# Substitutions in a minibinder against holo-[acyl-carrier-protein] synthase

The target was holo-[acyl-carrier-protein] synthase from Syntrophus aciditrophicus, an enzyme that attaches phosphopantetheine to acyl carrier protein. The site was largely helical, with a short stretch of strand and a glycine-rich loop.

Target sequence: MVHGTGIDLVDIDRLEKILMKWDMSFLKKVFSPAEIEYCAKRAFPAIHYAARFAAKESFLKSLGMGIGMGIPLKDIEVRNDPLGRPVLNLYGKALEILEKRGITTVHVSLSHSRSQAGAVVILEGLKD

Starting 81-residue minibinder: GLSVIDEEDVSILITKQEYEGNLYVRLIVLDAESDLAARLFLKMPKNGIGLLDEFIEKVKKDPKEYISDDDSQKYIELKDN

Backbone model:
């Protein structure tokens, strides 16, 4: 059963300006060490950071974002499986919420154009 | 969606979501004088863009008031007068 969906778009140039100005001060607040390592190795890191930011926002929207969830963005981690496909790893409060809601599978897909990066998240779980 | 306010010594990243008659806003505040960033979660009525603008001006004037050592998120409710 689908428990929720979320979609988000992020302007790549807008995020790139923040990355250039703040570097690790910004990166450490939003991204896990593994996400930083992966994105920094790409030819155009801003594209990959923007896609991961969109994935985190899409996940939050898919929960039906209410105030007080308090999920740190780095607890919503994008990794790649052995085939190079993106997957979400959830930690802390994010994981607790998934377990309480009976969500068993989190799907993510990333995409980008020249100007925007996007993500979609689908939450799947047990029937009521 | 991501909006950015970018000034010389401070940047504020803003994401918004409307839900059940309210506007929910996450702010990430980056300040040149601190290695730390503020994480703020705001709730206001959905027609409260003027409340948000007013609050953002307060953050610009004194970003350090909102930054904490432990990366905790502060919850703030903004209301009409």
């Amino acid at each position: 059963m689908v428990h929720g969906t979320g979609i988000d778009l992020v302007d790549i140039d807008r995020l790139e300006k923040i990355l250039m100005k703040w570097d690790m001060s910004f990166l450490k607040k939003v991204f896990s060490p593994a996400e930083i390592e992966y994105c920094a190795k790409r030819a155009f890191p801003a594209i990959h950071y923007a896609a991961r930011f969109a994935a985190k926002e899409s996940f939050l929207k898919s929960l039906g974002m209410g105030i007080g969830m308090g999920i740190p963005l780095k607890d919503i981690e994008v990794r790649n499986d052995p085939l190079g496909r993106p997957v979400l790893n959830l930690y802390g409060k994010a994981l607790e919420i998934l377990e309480k809601r009976g969500i068993t599978t989190v799907h993510v897909s990333l995409s980008h154009s020249r100007s925007q990066a996007g993500a979609v998240v689908i939450l799947e779980g047990l029937k009521d | 969606g991501l909006s950015v306010i970018d000034e010389e010594d401070v940047s504020i990243l803003i994401t918004k979501q409307e839900y059940e008659g309210n506007l929910y806003v996450r702010l990430i505040v980056l300040d040149a004088e601190s290695d730390l960033a503020a994480r703020l979660f705001l709730k206001m009525p959905k027609n409260g863009i003027g409340l948000l603008d007013e609050f953002i001006e307060k953050v610009k004037k004194d970003p350090k008031e909102y930054i904490s050592d432990d990366d905790s998120q502060k919850y703030i409710e903004l209301k009409d007068n």

All structures and binding outcomes were computer predictions, and none was measured.

Design 1. V4I with R39Q was a predicted upgrade to binding and became the running best. In the binder's first strand, I4 kept valine's contacts with target R14 and I18. In the fourth strand, residue 39 left target P72 to lie against K29 and hydrogen-bond to its backbone. Neither substitution was tried alone, so the gain could not be apportioned.

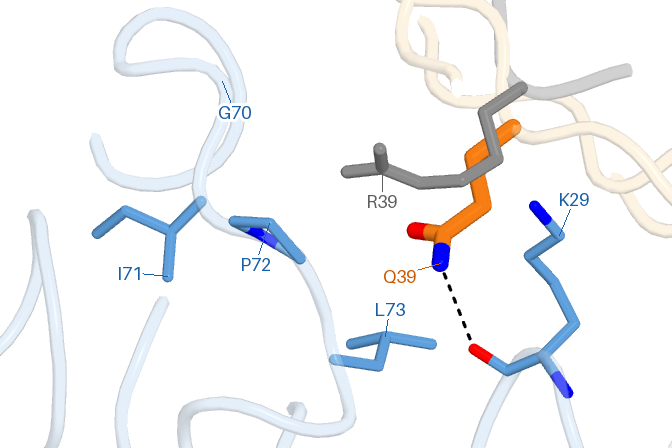
R39Q is shown near target K29 and G70 to L73, with the old side chain gray, the new one orange and target residues blue. In every panel, a dashed line is a polar contact in that particular model; the text follows the consensus of the predictions, so the two can differ.

Design 2. The E8Y and D35Q variant was predicted to bind far worse than the running best. Binder loop residue 8 kept its backbone hydrogen bond to target K21, whereas residue 35, in the fourth strand, lost its hydrogen bonds to target S25. The longer glutamine may have fitted poorly, although the tyrosine could also have contributed.

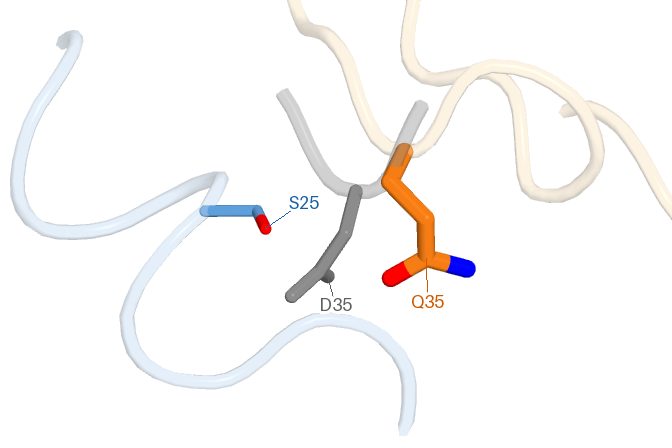
D35Q is shown with target S25.

Design 3. V10W likely disfavored complex formation. At this second-strand position, valine and tryptophan alike only grazed target K21 and W22, so local contacts did not explain the result. Elsewhere, binder Q17 lost hydrogen bonds to the backbone of target G64 and G66.

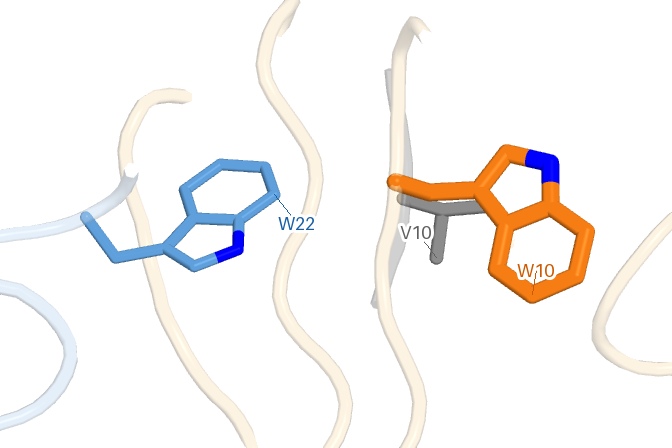
V10W is shown with target W22.

Design 4. R26Y was compared with the running best, and its predicted binding was worse. In the binder's third strand, arginine had formed a salt bridge with target E57 and rested against L73. Tyrosine gave up both for contact with target L60, suggesting that its rigid ring recovered too little packing.

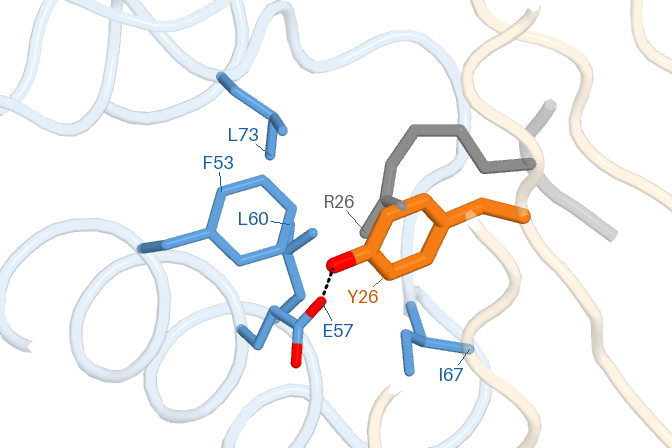
R26Y is shown with target F53, E57, L60, I67 and L73.

Design 5. With S11Y and F41W in place, the binder was expected to bind far more loosely. In the second strand, Y11 lay against target K21 and W22 without serine's hydrogen bond to W22. In the fourth, residue 41 moved from target G70 to G66, G68 and M69. The binder shifted on the target, and its E7 and E8 lost their backbone hydrogen bonds to K21. Either larger ring could have been responsible.

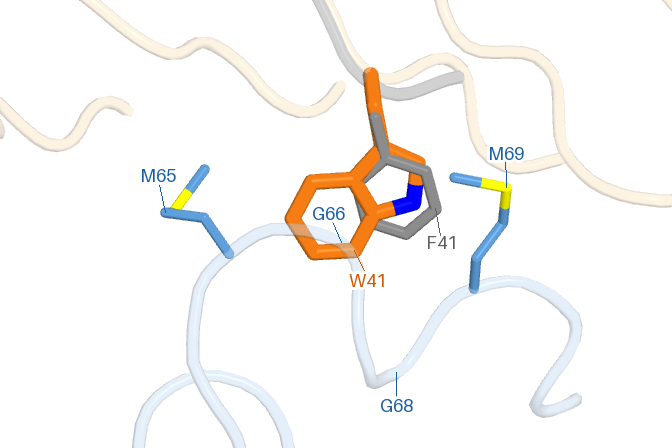
F41W is shown with target M65, G66, G68 and M69, with the old binder superimposed on the new pose.

Design 6. Q73Y was about neutral for predicted binding and was not kept. The binder's loop glutamine had touched target P72, and tyrosine reached G70 as well. The added ring contact apparently offered little net benefit.

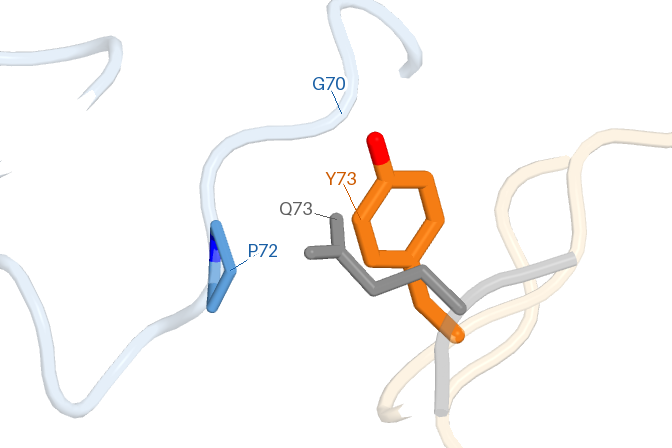
Q73Y is shown with target G70 and P72.

Design 7. The T15D and I28L variant was predicted to bind worse. In the binder's second strand, T15 had hydrogen-bonded to target E57, whereas aspartate placed a negative charge beside that carboxylate. In the third strand, residue 28 switched from target F53 to F26. Charge repulsion was a plausible cause but could not be separated from the altered packing.

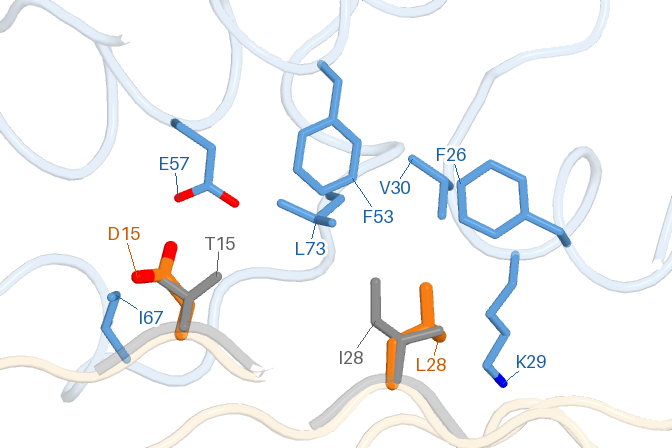
T15D and I28L are shown among target residues including F26, F53, E57 and I67.

Design 8. R26M was predicted to favor complex formation and joined the running best. Methionine gave up the salt bridge to target E57, but kept contact with L73 and added L60. Since tyrosine had reached only L60, a flexible nonpolar chain able to meet both leucines seemed to suit this position.

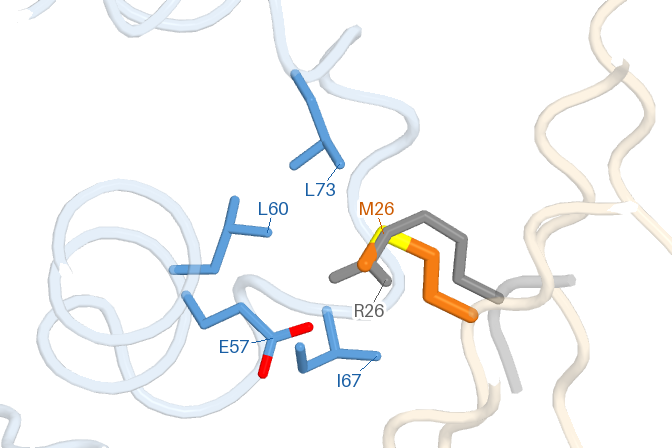
R26M is shown with target E57, L60, I67 and L73.

Design 9. Against the running best, D6Q with S11Y had far worse computed binding. In the binder's first strand, D6 had formed a salt bridge with target K21, while neutral Q6 found no lasting partner. Y11 again touched target K21 and W22 without hydrogen-bonding to W22. Both designs containing Y11 lost the backbone bonds from binder E7 and E8 to K21, which suggested crowding by the ring, although S11Y was never tried alone.

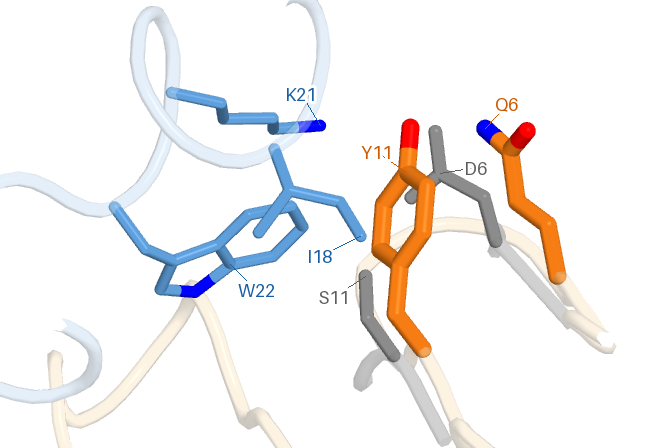
S11Y and D6Q are shown with target I18, K21 and W22.

Design 10. Once Y24F was introduced, the binder was predicted to bind more tightly, and this design became the running best. The third-strand ring stayed against target M65 but exchanged I67 and G68 for G66 and M69. Removing the hydroxyl may have let it settle among the nonpolar methionines. Binder Q17 also gained packing and a hydrogen bond with target M65.

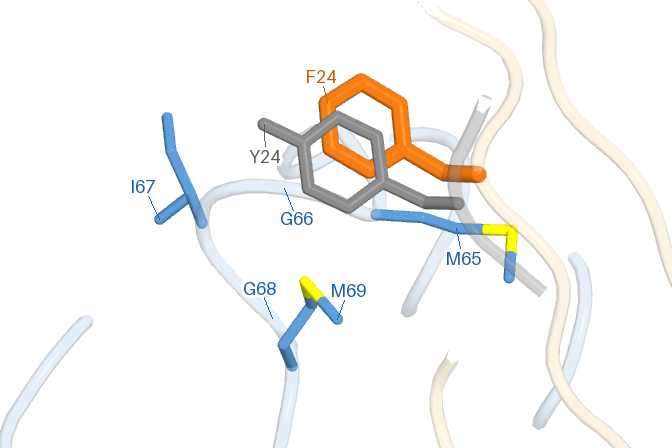
Y24F is shown with target M65 to M69.

Design 11. K16M was a predicted downgrade to binding. The second-strand lysine had only brushed target K61 and M65, and methionine brushed K61 alone. These marginal contacts explained little, although neighboring binder Q17 shifted from target M65 toward G64 and I67.

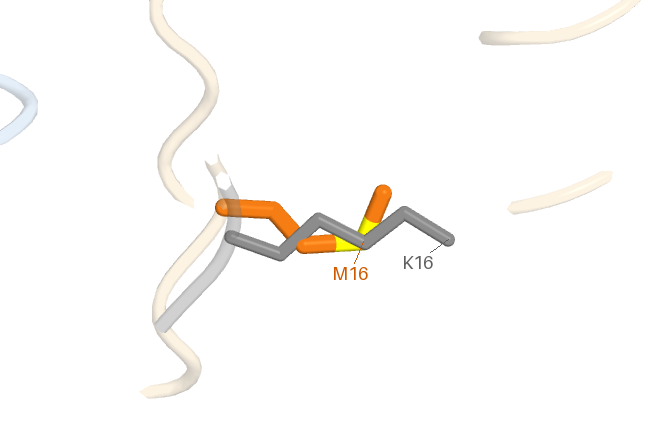
K16M is shown with no target residue near enough to draw.

Design 12. The A32I variant was modelled as binding worse than the running best. This binder loop residue lay against target W22 before and after. The branched side chain added bulk without a new partner, but the contacts gave no clear cause.

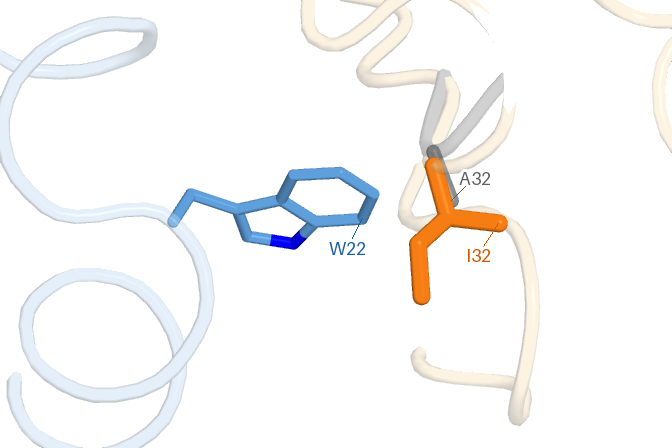
A32I is shown with target W22.

Design 13. D70S likely left complex formation about unchanged and was not carried forward. The binder's loop aspartate had made only glancing contact with target K29, and serine made no persistent contact, consistent with a peripheral position.

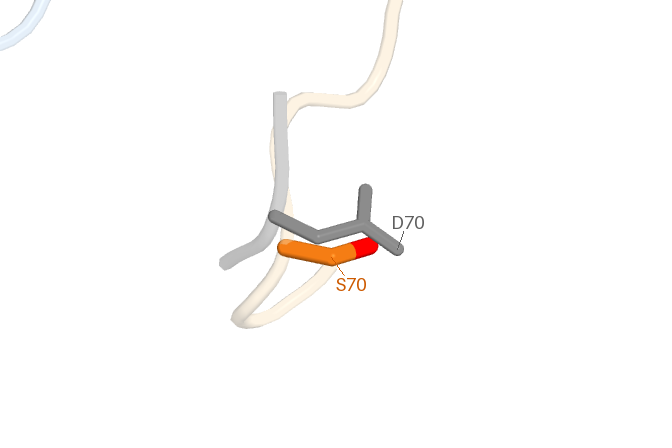
D70S is shown with no target residue within drawing range.

Design 14. When L30V was set against the running best, its predicted binding was far worse. In the third strand, valine still touched target W22 and F26, but being shorter it probably filled the space beside their rings less well. Binder D35 also lost its hydrogen bond to target S25, and binder I28 traded target L73 for F26.

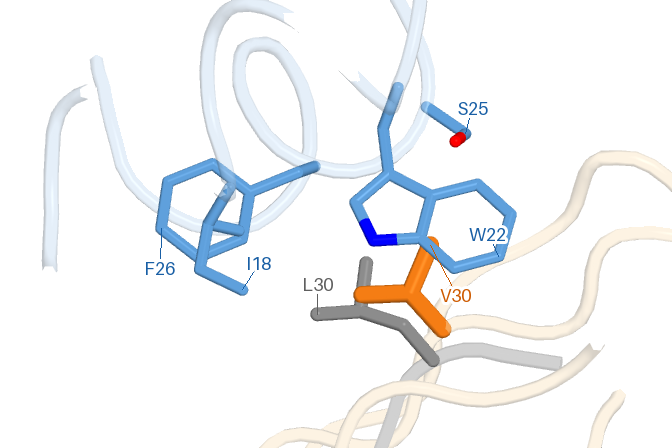
L30V is shown with target I18, W22, S25 and F26.

Design 15. With S11T, the binder was expected to hold the target more loosely. Threonine preserved the hydrogen bond and packing with target W22 and added contact with I18. Taken with the tyrosine designs, this suggested that the position had little room even for an extra methyl group.

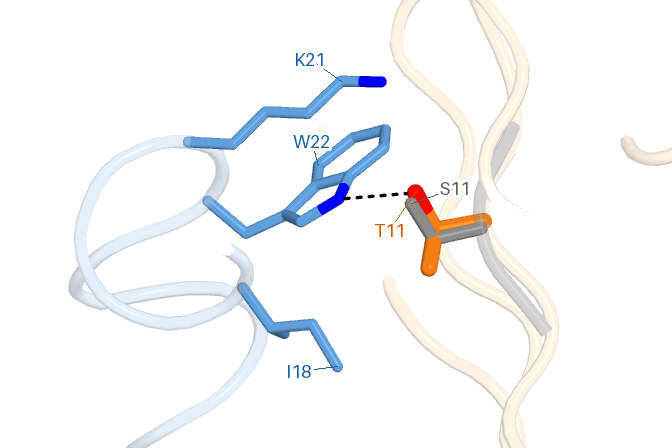
S11T is shown with target I18, K21 and W22.

Design 16. Q17F amounted to a downgrade in predicted binding. The second-strand glutamine had lain against target K61 and M65 and hydrogen-bonded to their backbones. Phenylalanine contacted target L60 and K61, but its packing apparently could not replace the amide's bonds.

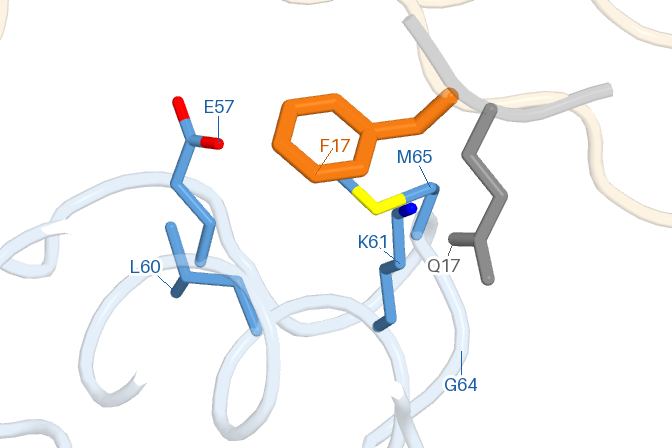
Q17F is shown with target E57, L60, K61, G64 and M65.

The overall best was design 10, which carried V4I, Y24F, R26M and R39Q. Its predicted binding was far better than that of the starting design, and its interface was modelled with confidence.

Final sequence: GLSIIDEEDVSILITKQEYEGNLFVMLIVLDAESDLAAQLFLKMPKNGIGLLDEFIEKVKKDPKEYISDDDSQKYIELKDN

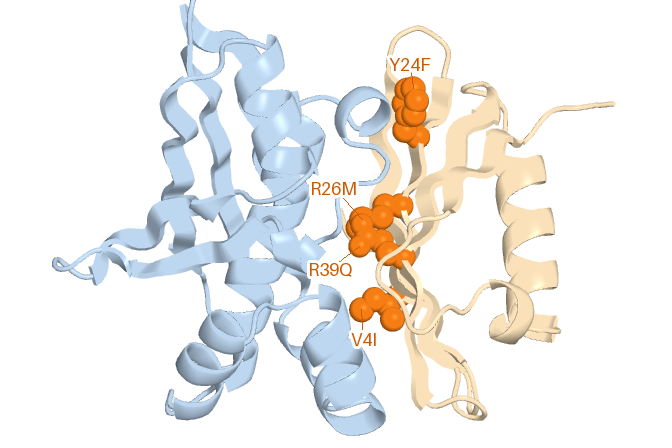
The final complex is shown with the target pale blue, the binder pale orange and the side chains that differ from the start as orange spheres.

The predictions favored well-fitted nonpolar side chains along the binder's third strand: phenylalanine at 24 against target M65 and M69, methionine at 26 against L60 and L73, and leucine at 30 against W22 and F26. Beside target W22, they favored small binder residues, serine at 11 and alanine at 32. Binder I4 and Q39 were favored as a pair.

Among polar contacts, the predictions favored glutamine at binder position 17, bonded to the target backbone. With evidence only from paired substitutions, they also supported keeping binder D6 opposite target K21, binder T15 opposite E57 and binder D35 opposite S25. They disfavored added bulk at binder positions 10, 11 and 32, a shorter chain at 30, methionine at 16, the aromatic rings tried at 17 and 26, and probably a negative charge beside target E57.